The starting design is a 72-residue minibinder with four helices and a short strand, modelled against a TatD family hydrolase from Gammaproteobacteria. Every structure and binding outcome described here is a computational prediction, not a measurement.

Target sequence: MQRRVFSEAVRKCHDVGGRAMSIHSRQAVPDVLATLKAFPSHGIPILHWFTGSVTELRDASAQGCWFSIGPAALNSAAGKALATKLPKDKVVPESDGPFAQFDNRTVMPWDFNITVRLLGKAWSMPENDVKLQLLSNTKTLLGQIGGNRIALNF

Starting binder sequence: MTIVEFVKELIESGELVALDPDGENSAESLYSALELFIAAMFIEEGGATEEQRAEYFESLEEFKRLAERAFQ

Computed backbone of the complex, before any changes:
């Protein structure tokens, strides 16, 4: 049922010439990627809390997916290993609040330094350069989904 | 307009679609969509004021009501 509903939603995005899709999937990554491939005019897929394999990450990257990344995704050995292979120009920051925990507290969007530090380690990159990369990525993504309708100081 | 208001407008207009293919029907996918770009805004500003934090919590409460209607 849920997979049919997801496929129908992606098809609708494709039929109208593309939409931004905020996709939260921890268990259905292969079906997500297959559905996106089946409807190539779907638009802009943004994958939250990606927990797929390295092979699935490479497939998602090859399809042009964006990745919304927060501390929860980076808190495991598997997540840290995946982060080294993320397409750096397709990553935007998140906290997953109120659902994510770090050091026994809820992570909030203003706790961005946690994500910046972890990505800095994964990318062997100074934290200020990580911030600049994430801001540049966010500006690009916002521009693609019509974000120039608001004044953003990026 | 705030980033939160902008993202809500994108969701309401259908320009941004929140999807949960796992079928959990949780508010997680809607909150994830709501949070898009908010952390980047705070990175650019170097933090969040107490007023901005309070505004964010008020927005979460409103978005919780929207999610409950959407998933009932």
């Amino acid at each position: 049922m849920q997979r049919r509903v997801f496929s129908e939603a992606v098809r609708k995005c494709h039929d109208v010439g593309g939409r931004a899709m905020s996709i939260h999937s921890r268990q259905a990554v292969p079906d997500v990627l297959a559905t996106l491939k089946a409807f190539p005019s779907h638009g802009i897929p943004i994958l939250h809390w990606f927990t797929g394999s390295v092979t699935e990450l490479r497939d998602a990257s090859a399809q042009g997916c964006w990745f919304s990344i927060g501390p929860a995704a980076l808190n495991s050995a598997a997540g840290k290993a995946l982060a080294t292979k993320l397409p750096k120009d397709k990553v935007v920051p998140e906290s997953d609040g109120p659902f994510a925990q770090f050091d026994n507290r809820t992570v909030m969007p203003w706790d961005f330094n946690i994500t910046v530090r972890l990505l800095g380690k994964a990318w062997s990159m100074p934290e200020n350069d990580v911030k600049l990369q994430l801001l540049s990525n966010t500006k690009t993504l916002l521009g693609q989904i019509g974000g120039n309708r608001i004044a953003l100081n990026f | 307009m705030t980033i939160v208001e902008f993202v809500k407008e994108l969701i309401e207009s259908g320009e941004l679609v929140a999807l949960d293919p796992d079928g959990e029907n949780s508010a997680e996918s809607l909150y994830s969509a709501l949070e898009l770009f908010i952390a980047a805004m705070f990175i650019e500003e170097g933090g969040a004021t107490e007023e901005q934090r309070a505004e964010y919590f008020e927005s979460l409460e409103e978005f919780k009501r929207l999610a409950e209607r959407a998933f009932q």

The binder's strand pairs with the target's backbone from Ala20 to His24, and the loop after it lies against target residues 25 to 28. From the second helix, binder Glu35 hydrogen-bonds to the target's Ser95 and Asp96. The third and fourth helices cover a largely nonpolar surface that includes target Pro93, Pro109, Trp110 and Phe112, while the first rests by the target's C-terminal tail.

Round 1 puts isoleucine in place of Leu19 and aspartate in place of Glu35 in the binder, and predicted binding is essentially unchanged. Ile19 keeps the strand pairing and still meets target Phe6 and Met21, though not Ile23. The shorter Asp35 holds its hydrogen bonds to target Ser95 but no longer reaches Glu94, Asp96 or Pro109. What survives may be enough to anchor both sites. The starting sequence remains the working design, which changes only when a variant ranks higher.

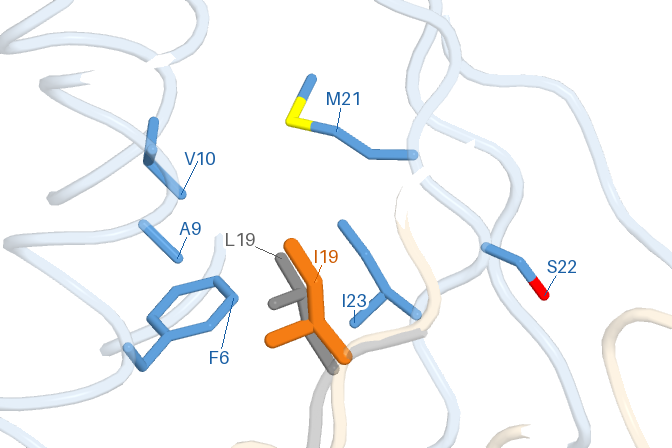
Isoleucine in place of Leu19 near target Phe6, Met21 and Ile23, with the old side chain gray, the new one orange and target residues blue. Only one of the repeated predictions is pictured each time, with dashes for its possible hydrogen bonds; only those that persist from model to model count as bonds in the text.

Round 2 tries aspartate in place of Glu15 and glycine in place of Phe42. The predicted effect is strongly negative. The model cannot place this binder with confidence, so only the old contacts offer clues: Glu15 forms a salt bridge with target Arg149, and Phe42 lies against target Pro109, Trp110 and Phe112. Glycine removes that aromatic cover and tends to loosen helices, while aspartate shortens the acid's reach. Either could be responsible.

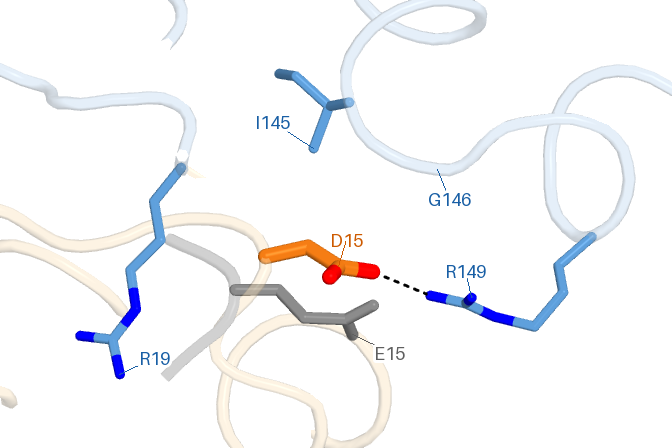
Aspartate in place of Glu15, with target Arg19, Ile145 and Arg149.

In round 3, tyrosine in place of Arg53 is predicted to impair binding severely. Both side chains reach target Trp110 from the fourth helix, so that contact alone does not explain the drop. Elsewhere, binder Phe37 loses target Thr138 and Leu141, and binder Tyr31 gains Gly97. A rigid ring may fit beside Trp110 less easily than flexible arginine, shifting the helices.

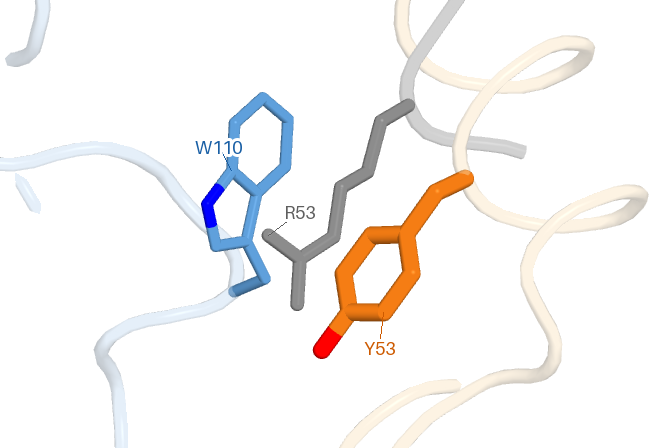
Tyrosine in place of Arg53, beside target Trp110.

With tyrosine in place of Ile3 and leucine in place of Ala48, round 4 ranks far lower. In the first helix, residue 3 trades target Leu152 for Phe154, and binder Met1 leaves target Ile150. Residue 48, in the loop between the third and fourth helices, still touches target Trp110. Extra bulk could disturb either site, and the pair does not show which.

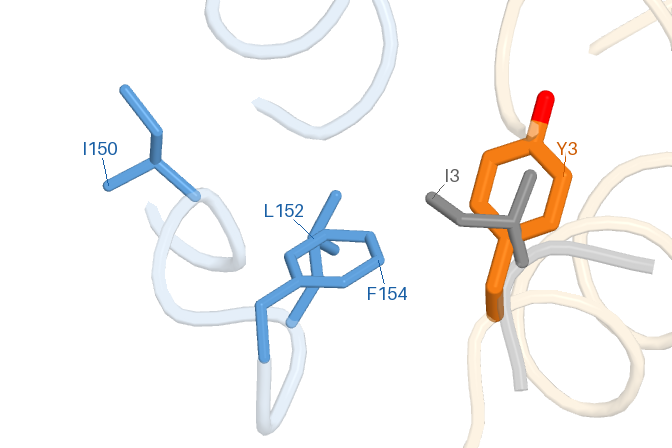
Tyrosine in place of Ile3, with target Ile150, Leu152 and Phe154.

Round 5 introduces tyrosine in place of Pro21 and proline in place of Glu24, and ranks about level with the working design. In the loop after the strand, Tyr21 adds hydrogen bonds to target Asp31 and the backbone of His24. However, Pro24 gives up the salt bridge to target Arg26, and binder Asp22 loses bonds to Ser25 and Gln27. Gains and losses plausibly cancel.

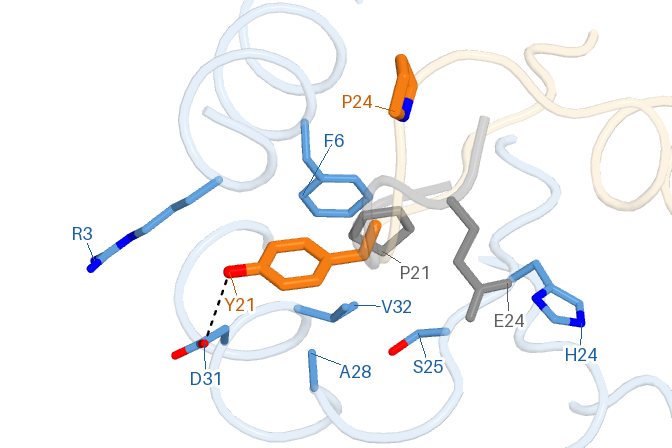
Tyrosine in place of Pro21 and proline in place of Glu24, with target Arg3, Phe6, His24 and Asp31.

Isoleucine in place of Leu16 and lysine in place of Ala27 make up round 6, whose predicted effect is neutral. The strand's residue 16 moves from target Ala20 to Ile145, which binder Leu10 vacates, so one nonpolar contact seems to substitute for another. Residue 27, in the second helix, only grazes target Phe99 as either alanine or lysine.

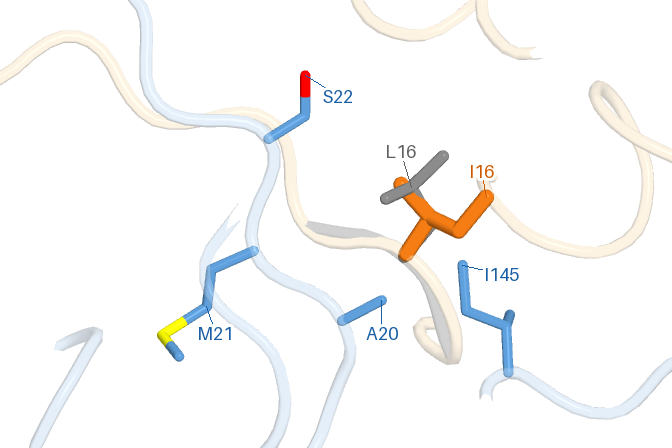
Isoleucine in place of Leu16, near target Ala20 and Ile145.

Round 7 combines valine in place of Ile3 with alanine in place of Arg53, giving a design that is less likely to bind, by the model. Val3 meets target Phe154 instead of Leu152. Ala53 remains against target Trp110, but a methyl group offers the ring far less surface than arginine does. Either shortening may loosen the fit.

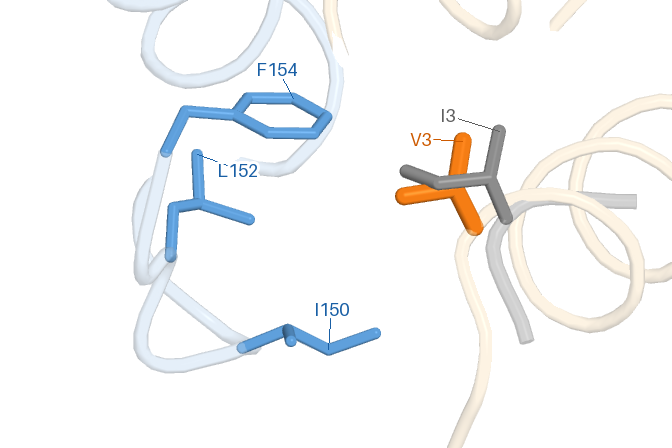
Valine in place of Ile3, with target Ile150, Leu152 and Phe154.

In round 8, tyrosine in place of Met41 is predicted to improve binding. From the third helix, methionine hardly reaches the target's terminal Phe154, whereas tyrosine rests against it. A broad aromatic ring probably gives the nonpolar tail a better surface to settle on. Binder Pro21 loses its backbone hydrogen bond to target Arg3 in this model. Tyr41 enters the working design.

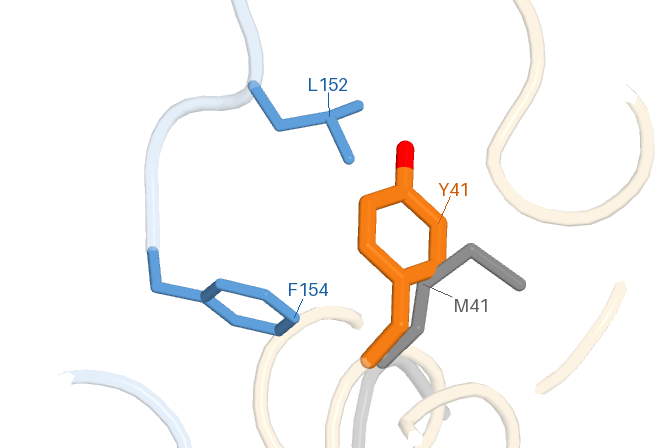
Tyrosine in place of Met41, beside target Leu152 and Phe154.

Round 9 tests histidine in place of Asp22, with no appreciable change in predicted binding. The aspartate hydrogen-bonds to target Ser25 and the backbone from Arg26 to Ala28, while histidine keeps only the bond to Arg26. Binder Glu28 also loses its salt bridge to that arginine, although binder Asp20 gains contact with target His24. This polar network appears to matter less than its extent suggests. Asp22 stays.

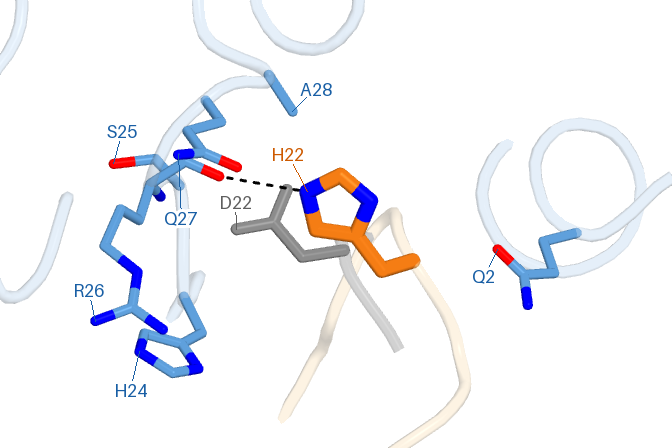
Histidine in place of Asp22, along target His24 to Ala28.

Round 10 puts glutamate in place of the binder's Phe6 and leucine in place of Glu44. Together they are predicted to boost binding. Where phenylalanine lies against target Leu142, Ile150 and Leu152, Glu6 keeps Ile150 and hydrogen-bonds to the backbone of Ile150 and Ala151, a good use for a carboxylate beside an exposed loop. In the third helix, Leu44 gives up a salt bridge to target Lys139 but retains Leu135 and Phe154, nonpolar neighbours that should suit it better. Binder Ile3 and Leu10 also pick up contacts with the tail. The credit cannot be divided, and both edits are carried forward.

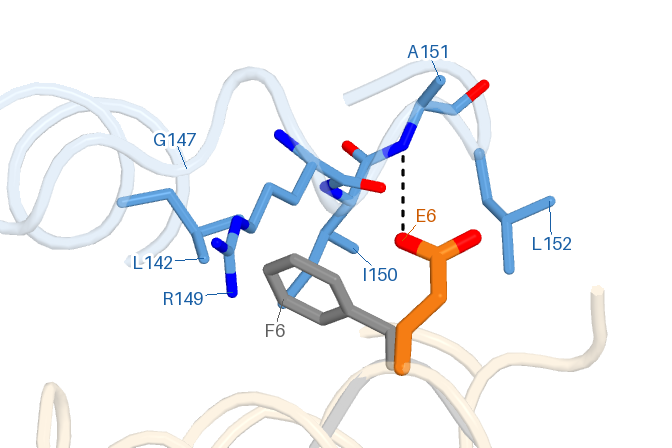
Glutamate in place of binder Phe6, with target Leu142, Ile150, Ala151 and Leu152.

Valine in place of Ala39 and proline in place of Ala48, in round 11, are predicted to diminish binding sharply. In the third helix, Val39 keeps target Pro93 and Pro109 and adds Glu94, which binder Glu35 ceases to touch. Pro48 meets target Trp110 just as alanine does. These modest changes do not account for so large a fall.

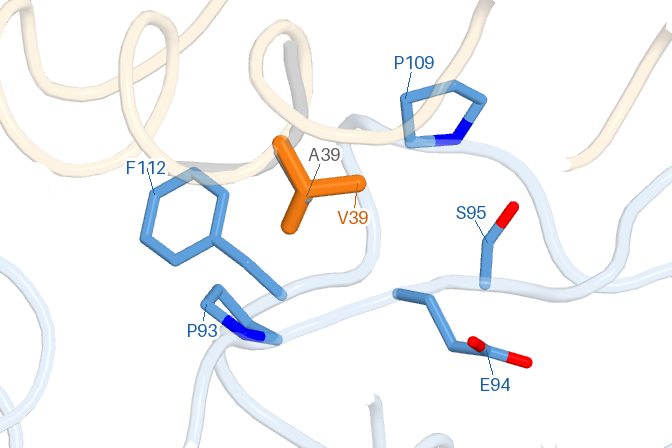
Valine in place of Ala39, among target Pro93, Glu94 and Pro109.

Round 12 takes proline in place of Ala48 alone, and it ranks far lower than the working design. The contact with target Trp110 persists, but binder Glu35 sits less closely against target Glu94 and Ser95, and binder Ala39 loses Pro109. Proline restricts the backbone and removes an amide hydrogen, so it may distort the loop and unsettle the helices nearby. This edit is enough to explain the previous round's result.

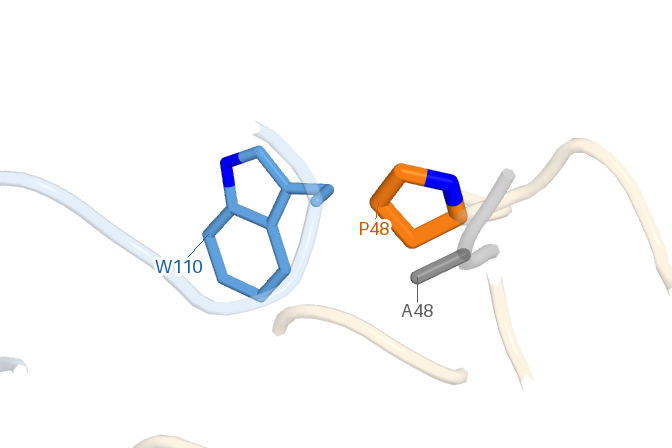
Proline in place of Ala48, beside target Trp110.

Round 13 pairs isoleucine in place of Pro21 with valine in place of Ala39, and the design is about as likely to bind as before, by the model. Unlike proline, Ile21 has a backbone amide hydrogen, and it pairs with target His24, while binder Asp22 loses its hold on Ser25. Val39 again adds target Glu94 and appears tolerable here. Neither edit is kept.

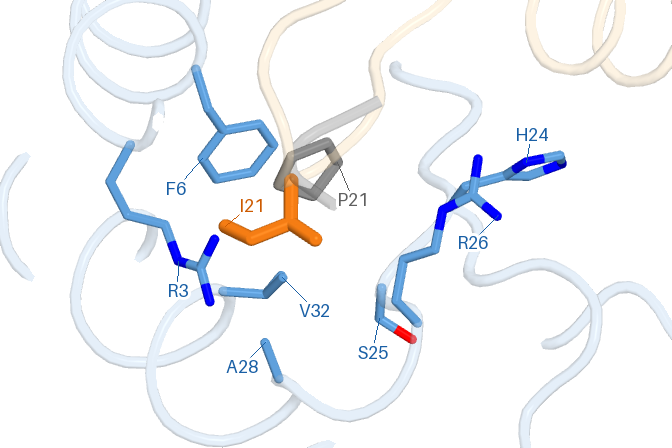
Isoleucine in place of Pro21, with target Arg3, Phe6, His24 and Arg26.

In round 14, the edits are glutamine in place of Glu24 and valine in place of Tyr41. The predicted effect is negative. Residue 24 only brushes target Gln2 in either form, though nearby binder Asp22 loses bonds to target Gln27 and Ala28. Tyr41 by now rests on target Leu152, as does its replacement. Valine's smaller surface and weaker preference for helices make it a reasonable suspect, but its effect is not isolated.

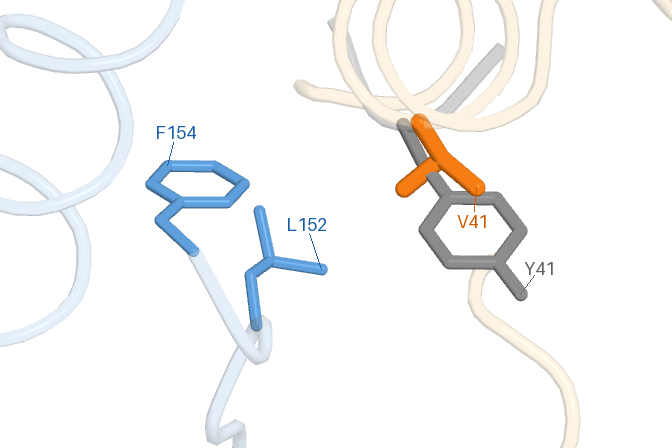
Valine in place of Tyr41, near target Leu152 and Phe154.

Round 15 examines isoleucine in place of Pro21 by itself, and the ranking hardly moves. The backbone pairing with target His24 returns, along with added contacts to Ala28 and Asp31. In exchange, binder Asp22 loses its hydrogen bond to target Ser25, and binder Glu6 loses Ile150. A larger residue here again seems to rearrange contacts without net benefit, so Pro21 remains.

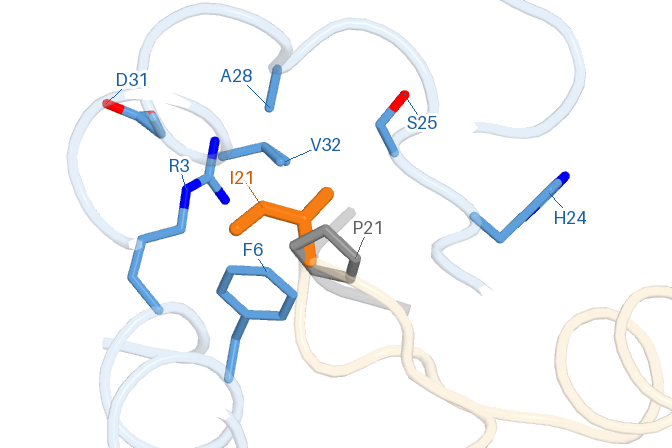
Isoleucine in place of Pro21, with target Phe6, His24, Ala28 and Asp31.

Threonine in place of Ile3, in round 16, is predicted to impair binding. Isoleucine sits against target Leu152, which the smaller, polar threonine scarcely reaches, and binder Glu6 loses its hydrogen bond to target Ile150. Tyrosine and valine at this position also lose Leu152 in lower-ranked pairs, which suggests that isoleucine's particular size and shape help hold the tail.

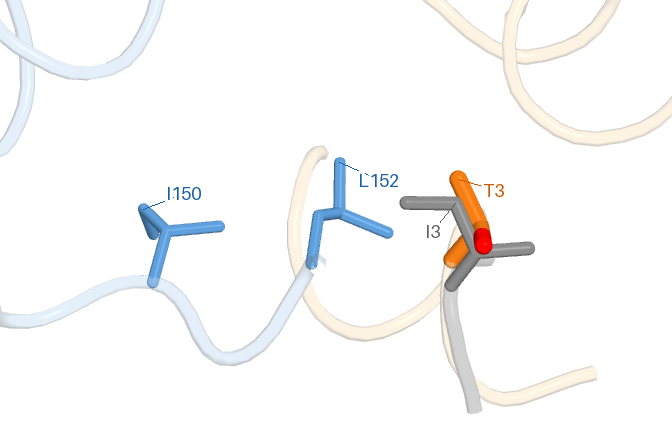
Threonine in place of Ile3, beside target Ile150 and Leu152.

Round 17 brings phenylalanine in place of Glu24 and glutamate in place of Leu60, and the design ranks lower. Phe24 finds no lasting partner on the target. Glu60, in the fourth helix, still touches target Pro98, but sets a charge against a nonpolar ring. Binder Glu35 also ends up close to the like-charged target Glu94. Both features could be costly, as could an exposed phenylalanine, so neither edit takes sole blame.

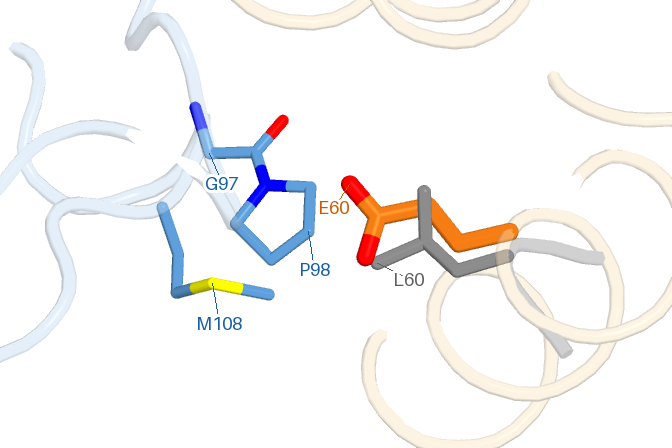
Glutamate in place of Leu60, with target Gly97, Pro98 and Met108.

The best design overall is the working design from round 10, with glutamate in place of Phe6, tyrosine in place of Met41 and leucine in place of Glu44. It ranks higher than the start, and its interface is predicted with confidence.

Final binder sequence: MTIVEEVKELIESGELVALDPDGENSAESLYSALELFIAAYFILEGGATEEQRAEYFESLEEFKRLAERAFQ

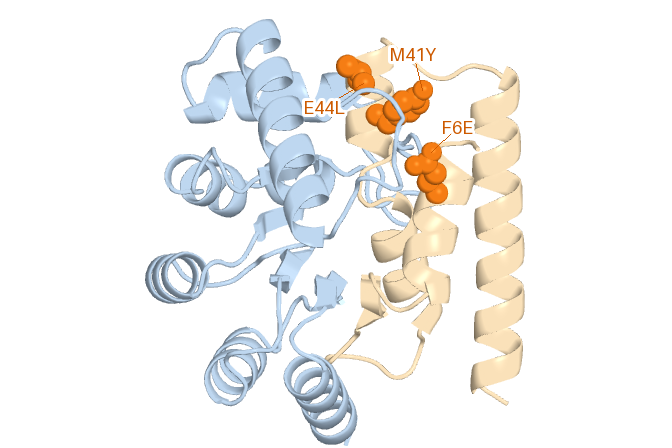
The final complex, with the target pale blue, the binder pale orange and the side chains that differ from the start as orange spheres.

The predictions favor a binder that holds the target's tail, from Ile150 to Phe154, where all the retained edits lie. That means isoleucine at binder position 3 and an aromatic ring at 41 for target Leu152. It also means, on evidence from the pair only, a backbone-binding glutamate at 6 and a nonpolar side chain at 44. Smaller residues at 3 and 41 appear only in lower-ranked designs.

Around target Pro109 and Trp110, the predictions favor keeping the binder's small Ala48 and long, flexible Arg53. Proline at 48 and tyrosine at 53 are the clearest things to avoid, even though both still touch Trp110. Paired edits also caution against leucine at 48, removing the ring of Phe42, shortening Glu15 or putting a charge at 60.

The rest of the modelled interface rests on backbone pairing from binder residues 15 to 19, an aliphatic side chain at 19, an acid at 35 for target Ser95, and the untested nonpolar contacts of binder Phe37, Ile43, Tyr56 and Phe57. Binder positions 21, 22 and 27 accept the alternatives tried, but extra contacts in that region bring no predicted gain.